The target is a winged helix-turn-helix domain-containing protein from Enterobacteriaceae.

Target sequence: AKKKKKKPLELRELVVRVKNLLWRIDLARPTPQNASENCYMFSGYCLNVMNHTLEHNGEAIKLTRAEYELLLAFVTNPGKVLHRERLLRMLSARRVETPDLRTIDVLVRRLRHKITPELLVTQHGEGYFLASEVY

Starting nanobody, numbered sequentially along the chain: QVQLQESGGGLVQAGGSLRLSCAASGSISNFNLLTWYRQAPGKQREWVATMNRSGTLYYASSVEGRFTLSRDNAKNTVYLQMNSLKPEDTAVYYCNLARGRRSYWGQGTQVTVSS

Backbone model:
Amino acid sequence: AKKKKKKPLELRELVVRVKNLLWRIDLARPTPQNASENCYMFSGYCLNVMNHTLEHNGEAIKLTRAEYELLLAFVTNPGKVLHRERLLRMLSARRVETPDLRTIDVLVRRLRHKITPELLVTQHGEGYFLASEVY
Amino acid sequence: QVQLQESGGGLVQAGGSLRLSCAASGSISNFNLLTWYRQAPGKQREWVATMNRSGTLYYASSVEGRFTLSRDNAKNTVYLQMNSLKPEDTAVYYCNLARGRRSYWGQGTQVTVSS
């Protein structure tokens, strides 16, 4: 059997991306394999994509629709720097009102007040990324 | 509840190395994120490197390959090994440890890299 380390990591990333794509086009939801199957898990948070809620240690954290969609963009692209223009396009595609690039910065600031702020990293001159694995 | 003290800064020639230490007054094993930032005079604070709880490392593109973040839980200390230093690395370096929605900052240590 072929046991390249990149293949297991690539396959896990592929599985996450396929689940996200299916969810985004609303064709099907994967059957849950455990209690967190409808969640993206990162750093002790659970972002539930079925009911658009965020939890940490059993406590609900209220997100606006814009904040939810922004966090979703990060958790579906863990560790990748997302430029402000790309984030704007992603949110606009989800029909979030985003009139200019400053809207992205405001939303990132709001998210930082609702989750561990250091999880959302500003990469100077490039954009933002989530400094966490996502399961 | 936790106090942080950075050390190991100083003046070094370009191409040289320094190791920064961030000593915590208590256990660091409970923190989810260990981060170094830096701030040059007249500039905004800039992210340098992060280690998450699982040990995954993230580096700013300007330092990747030259800087190494590590920790020693027994000594409650976080390290930043800085190699191949450049004048643009000149800054005050700050340690940040985060747990949940709370984080703690050190006072900073000056690093000056001369041409």

Every structure and every effect on binding described here is computed, not measured.

## Design 1: positions 33 and 96

The binder gets asparagine in place of Leu33 and aspartate in place of Asn96. The leucine rests on target Glu118 and Leu119, and Asn96 hydrogen-bonds to that glutamate. The thing to know about this pair is that it greatly weakens the predicted interaction. No reliable pose emerges; plausibly, aspartate repels Glu118 while nonpolar packing is lost at 33.

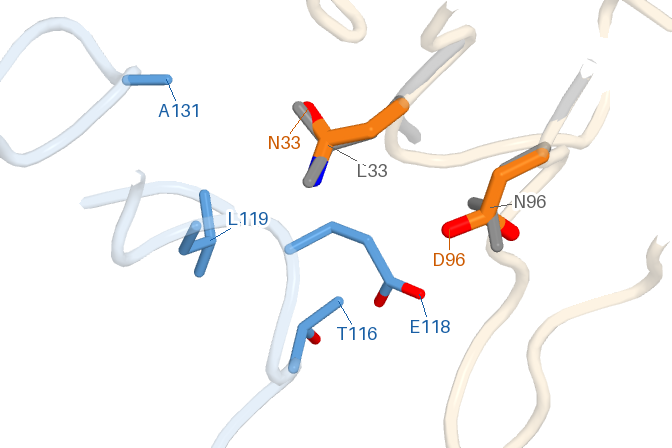
Asn33 and Asp96 overlaid on the earlier pose near target Glu118 and Leu119, with old side chains gray, new ones orange and target residues blue. Dashes in these pictures mark polar contacts in a single prediction; the text follows the consensus of the predictions, so the two can differ.

## Design 2: positions 54 and 96

Next come proline in place of Ser54 and glutamate in place of Asn96, replacing hydrogen-bond partners of target Glu133 and Glu118, respectively. Should these be adopted, the target is expected to be held far more weakly. The binder cannot be placed with confidence, perhaps because neither new side chain can donate a hydrogen bond to a carboxylate.

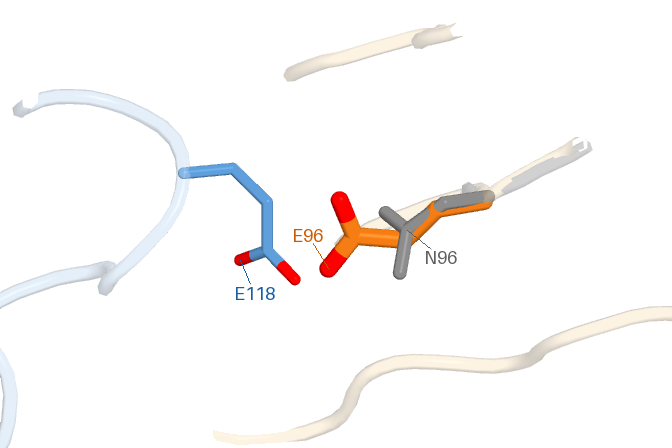
Glu96 overlaid on the earlier pose beside target Glu118.

## Design 3: positions 100 and 101

CDR3 takes tryptophan in place of Gly100 and serine in place of Arg101. The glycine's backbone bonds to target Thr116, and the arginine to the backbone of target Lys114. So changed, the modelled binder appears to underperform the incumbent badly. Its pose is uncertain, but tryptophan may strain the loop, and serine lacks arginine's reach.

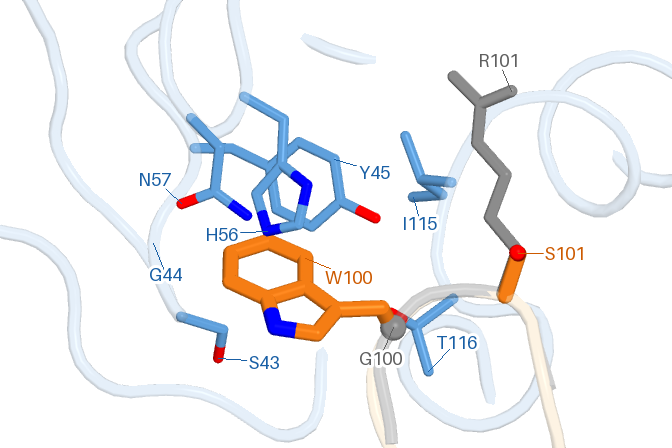
Trp100 and Ser101 overlaid on the earlier pose near target Tyr45, His56 and Thr116.

## Design 4: positions 33 and 101

Here we have tyrosine in place of Leu33, which touches target Glu118 and Leu119, and glutamine in place of Arg101, which holds target Lys114. Relative to the incumbent, this design is predicted to bind far worse. Without a trustworthy pose, crowding at 33 and the lost charge at 101 are only guesses at the cause.

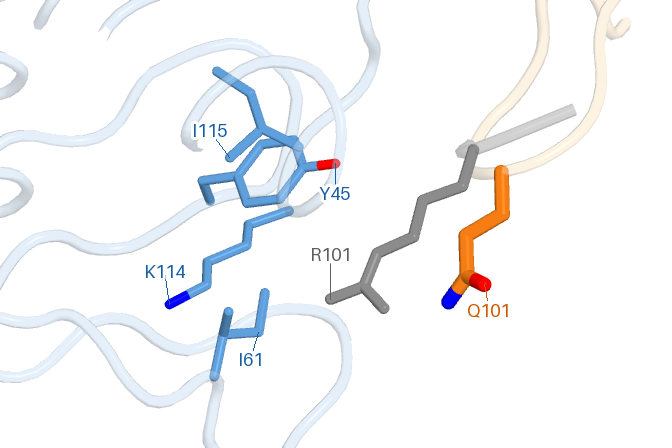
Gln101 overlaid on the earlier pose near target Tyr45, Lys114 and Ile115.

## Design 5: positions 96 and 100

Aspartate goes in place of both Asn96 and Gly100, which bond to target Glu118 and Thr116, respectively. The prediction for this pair: strongly affinity-reducing. No dependable binding mode appears. Added negative charge near Glu118 is a likely culprit, and the starting nanobody remains the incumbent.

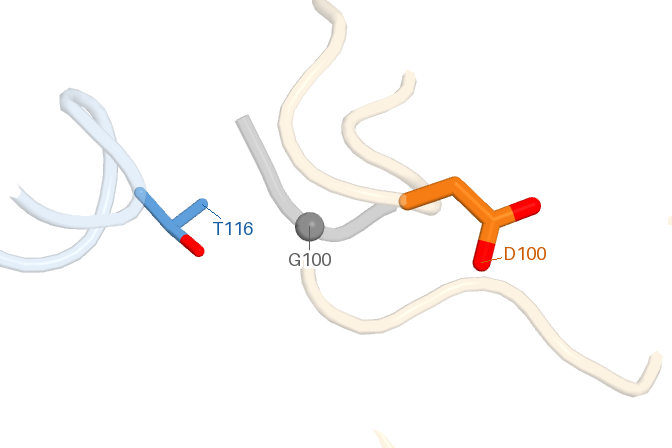
Asp100 overlaid on the earlier pose beside target Thr116.

## Design 6: positions 52 and 98

This design has leucine in place of Asn52, a hydrogen-bond partner of target Glu133, and threonine in place of Ala98, which touches target Glu118. What matters about these changes is that they greatly strengthen the predicted interaction, and both are carried forward.

Leu52 lies along target Ala131, Ser132 and Glu133, while Thr98 reaches target Thr116 as well as Glu118. Binder Tyr58 trades target Ala131 for Gly79, and binder Ser61 gains a bond to target Gln123. Broader packing probably outweighs the lost hydrogen bond, though neither change can claim the credit alone.

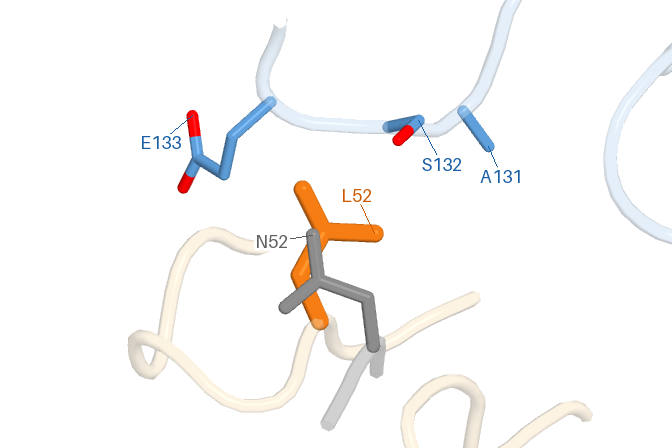
Leucine in place of Asn52, beside target Ala131, Ser132 and Glu133.

## Design 7: positions 33 and 59

Now alanine goes in place of Leu33, which here touches target Glu118, Leu119 and Ala131, and phenylalanine in place of Tyr59, which grazes target Gln123. Should they be adopted, the predicted hold on the target will be weaker. Ala33 keeps only Ala131, Phe59 makes no lasting contact, and binder Thr56 and Ser61 lose hydrogen bonds. Alanine seems too short to reach the target's helix.

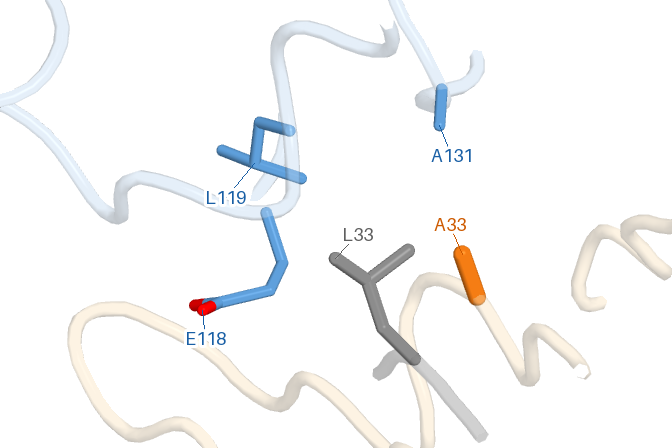
Alanine in place of Leu33, with target Glu118, Leu119 and Ala131.

## Design 8: positions 33 and 101

The changes are valine in place of Leu33, on that same patch, and serine in place of Arg101. The incumbent's arginine touches target His56, forms a salt bridge with target Glu59 and bonds to the target backbone at Lys114. With both in place, the modelled binder falls far short of the incumbent.

The pose shifts: Val33 touches only target Ala131, and Ser101 makes backbone hydrogen bonds with target His56 and Thr116. These apparently cannot make up for what the longer side chains supply.

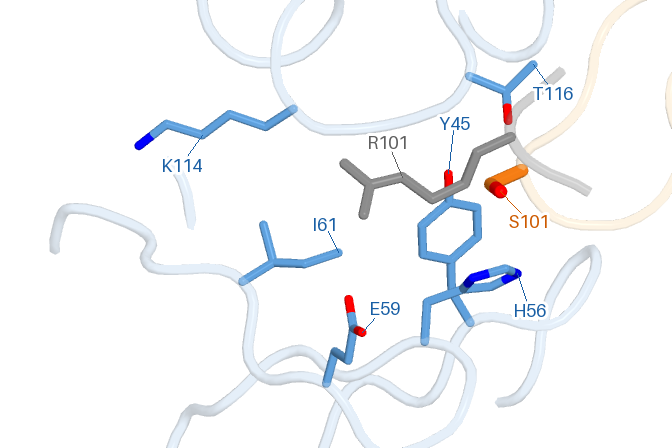
Serine in place of Arg101, with target His56, Glu59, Lys114 and Thr116.

## Design 9: positions 98 and 101

CDR3 receives lysine in place of Thr98, which sits against target Thr116 and Glu118, and isoleucine in place of Arg101, the partner of target His56, Glu59 and Lys114. Relative to the incumbent, computed binding is much worse. No convincing pose results. Lysine could in principle pair with Glu118 but may be too long here, and isoleucine's side chain cannot make arginine's polar contacts.

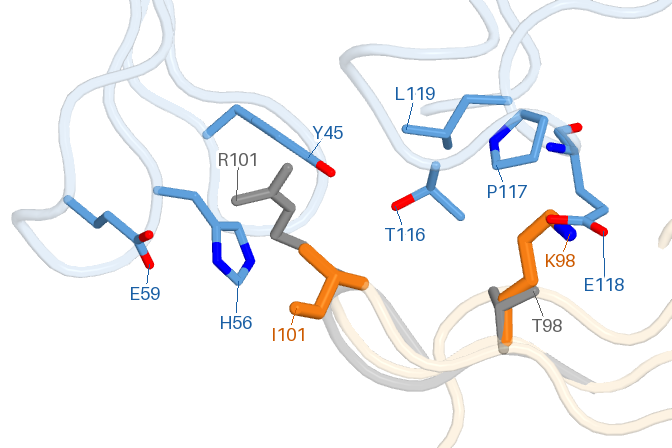
Lys98 and Ile101 overlaid on the earlier pose near target His56, Glu59 and Glu118.

## Design 10: positions 32 and 98

Aspartate goes in place of Asn32, which brushes target Ser43, and valine in place of Thr98, against target Thr116 and Glu118. The predicted verdict: about affinity-neutral, so the incumbent stays. Asp32 finds no steady partner, and Val98 keeps only Glu118. Valine has threonine's shape, which suggests that threonine's hydroxyl contributes little.

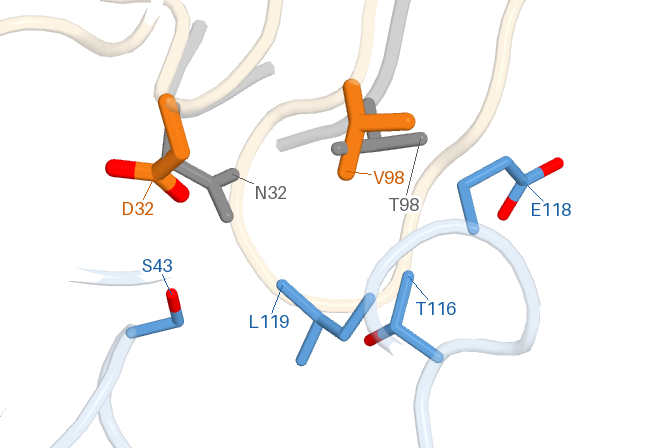
Asp32 and Val98, with target Ser43, Thr116 and Glu118.

## Design 11: positions 59 and 101

This one carries histidine in place of Tyr59, at the edge of target Gln123, and tyrosine in place of Arg101, which engages target His56, Glu59 and Lys114. The point about this pair is that it weakens the modelled interaction. His59 stays marginal, while Tyr101 leans on target Tyr45, His56 and Ile115. That packing probably does not repay the lost salt bridge and backbone bond.

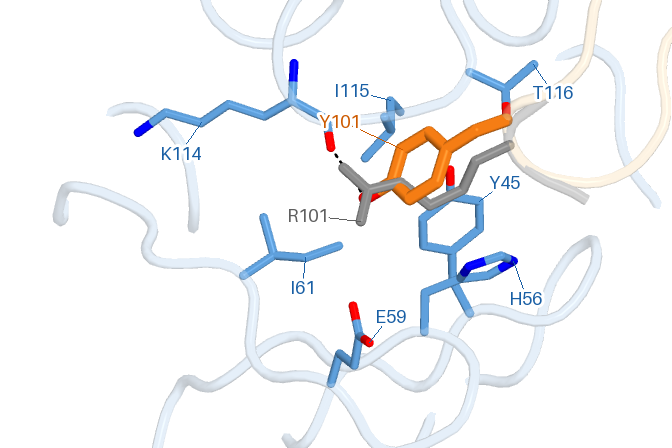
Tyrosine in place of Arg101, with target Tyr45, His56, Glu59 and Ile115.

## Design 12: positions 32 and 98

Aspartate in place of Asn32 now comes with serine in place of Thr98. The asparagine skims target Ser43, and the threonine contacts target Thr116 and Glu118. Should these be adopted, the target is predicted to be held more tightly, and this becomes the incumbent.

Asp32 hardly meets Ser43, but Ser98 hydrogen-bonds to Glu118. Binder Arg101 gains bonds to the target backbone at Arg112 and His113, and binder Tyr58 regains target Ala131. Design 10 differs only by valine at 98, so serine makes the difference between them, probably through its well-placed hydroxyl.

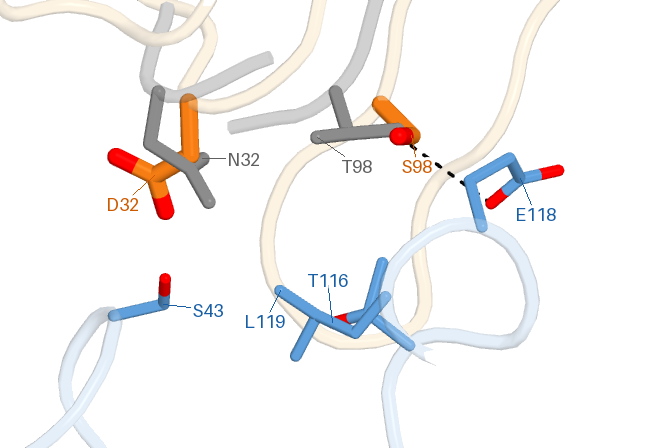
Asp32 and Ser98, with target Ser43, Thr116 and Glu118.

## Design 13: positions 33 and 58

We now have isoleucine in place of Leu33, on target Glu118 and Leu119, and phenylalanine in place of Tyr58, on target Gly79, Phe129 and Ala131. With these in place, the binder is expected to underperform the incumbent. Ile33 keeps leucine's partners, but Phe58 loses Gly79 and binder Leu52 slips off Ala131. The tyrosine hydroxyl may help seat CDR2, although isoleucine's branching could also contribute.

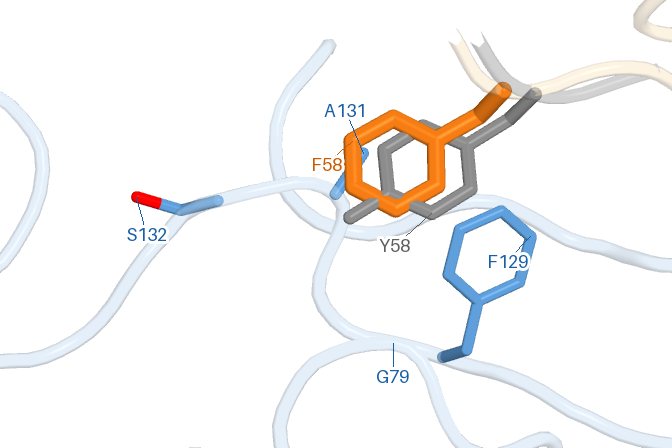
Phenylalanine in place of Tyr58, with target Gly79, Phe129 and Ala131.

## Design 14: positions 96 and 98

Threonine goes in place of Asn96 and glycine in place of Ser98; both old residues hydrogen-bond to target Glu118. Relative to the incumbent, the prediction is for poorer binding. Thr96 only grazes Glu118, Gly98 only grazes target Thr116, and binder Arg101 loses its bonds to target Arg112 and His113. Letting go of the glutamate likely loosens the loop.

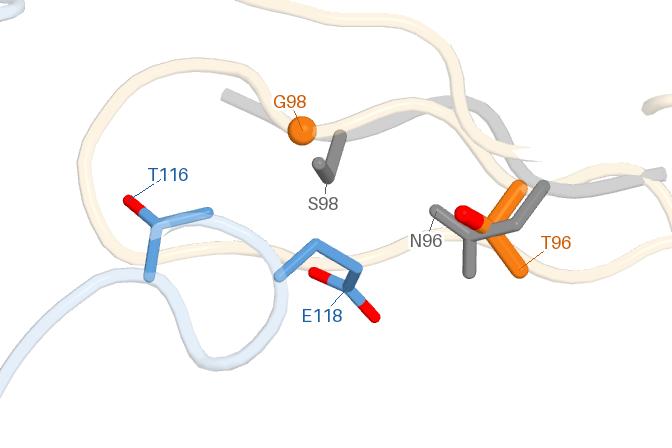
Thr96 and Gly98, with target Thr116 and Glu118.

## Design 15: positions 33 and 101

Alanine in place of Leu33 is paired with lysine in place of Arg101. The leucine covers target Glu118 and Leu119, and the arginine now bonds to the target backbone at Arg112, His113 and Ile115. The computed verdict: strongly affinity-reducing. Ala33 scarcely reaches target Ala131, and Lys101 lies against target Tyr45 and His56 without those bonds. Charge alone seems a poor substitute for the guanidinium group, though alanine may share the blame.

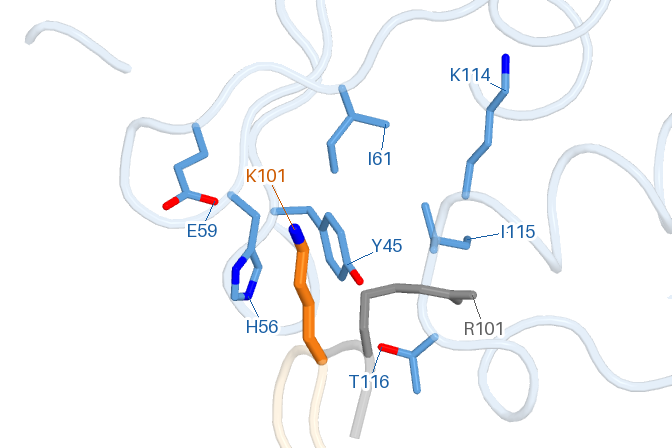
Lysine in place of Arg101, with target Tyr45, His56, Lys114 and Ile115.

## Design 16: positions 96 and 98

Phenylalanine in place of Asn96 and asparagine in place of Ser98 again replace hydrogen-bond donors to target Glu118. The thing to know is that they sharply weaken the predicted interaction. Phe96 touches Glu118 without bonding, and Asn98 merely brushes target Thr116. A nonpolar ring against a carboxylate deprived of partners is probably costly.

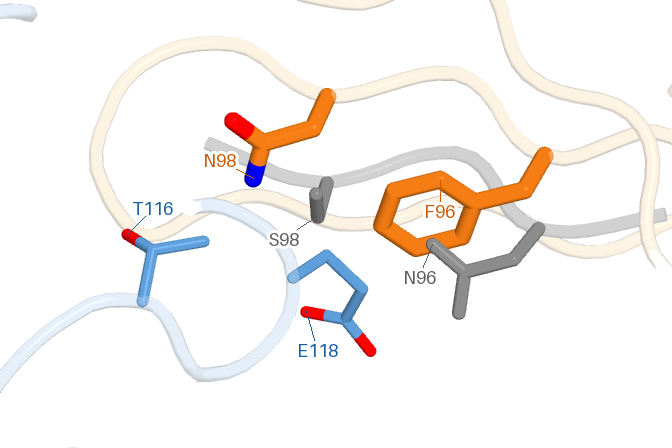
Phe96 and Asn98, with target Thr116 and Glu118.

## Design 17: positions 32 and 52

Asparagine returns in place of both Asp32, which skims target Ser43, and Leu52, which spans target Ala131 to Glu133. Should this be adopted, the target is expected to be held much more weakly. Asn32 has no stable contact, Asn52 exchanges the packing for a bond to Glu133, and binder Arg101 loses its bonds to target Arg112 and Ile115. Together with design 6, this points to leucine's packing, although position 32 is not ruled out.

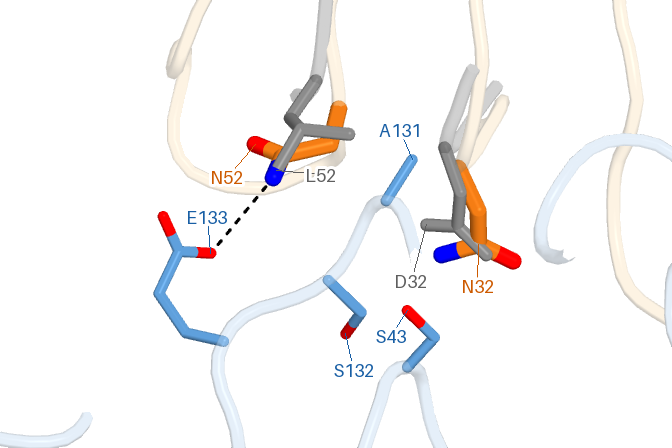
Asn32 and Asn52, with target Ser43, Ala131, Ser132 and Glu133.

## What the target wants

The best overall is design 12, predicted to bind far better than the start. It has aspartate in place of Asn32, leucine in place of Asn52 and serine in place of Ala98.

Final sequence: QVQLQESGGGLVQAGGSLRLSCAASGSISNFDLLTWYRQAPGKQREWVATMLRSGTLYYASSVEGRFTLSRDNAKNTVYLQMNSLKPEDTAVYYCNLSRGRRSYWGQGTQVTVSS

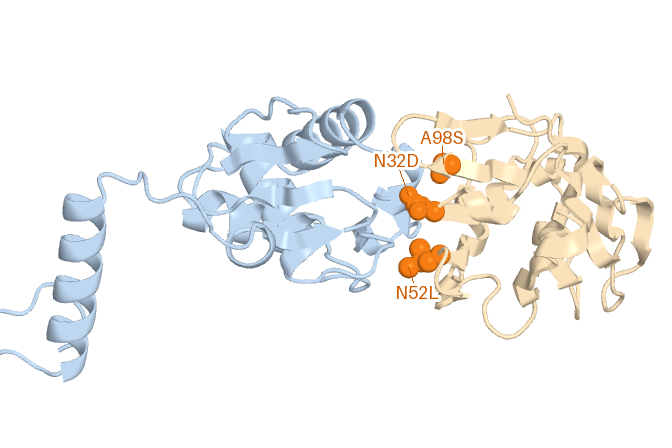
The final complex, with the target pale blue, the binder pale orange and side chains that differ from the start as orange spheres.

The predictions favor small, neutral hydrogen-bond donors around target Glu118, supplied by binder Asn96, Ser98 and Ser103, with binder Leu33 and Tyr37 packed alongside. They also favor keeping binder Gly100 against target Thr116, and arginine at 101 to grip the target's backbone from Arg112 to Ile115.

Along the target's strands and neighbouring loops, the preference is for nonpolar and aromatic packing: binder Trp47 on Val121 and Phe129, binder Tyr58 on Gly79, Phe129 and Ala131, and binder Leu52 over Ala131 to Glu133. Binder Ser54 and Thr56 bond to target Glu133, and binder Ser61 to target Gln123 and Glu126. Binder positions 32 and 59 make little direct contact.

Because the changes come in pairs, most single-position preferences are inferences. With that caution, the predictions argue against acidic or bulky residues at 96 and 100, giving up the hydrogen bonds to target Glu118, shortening or reshaping binder Leu33, and replacing binder Arg101, even with lysine.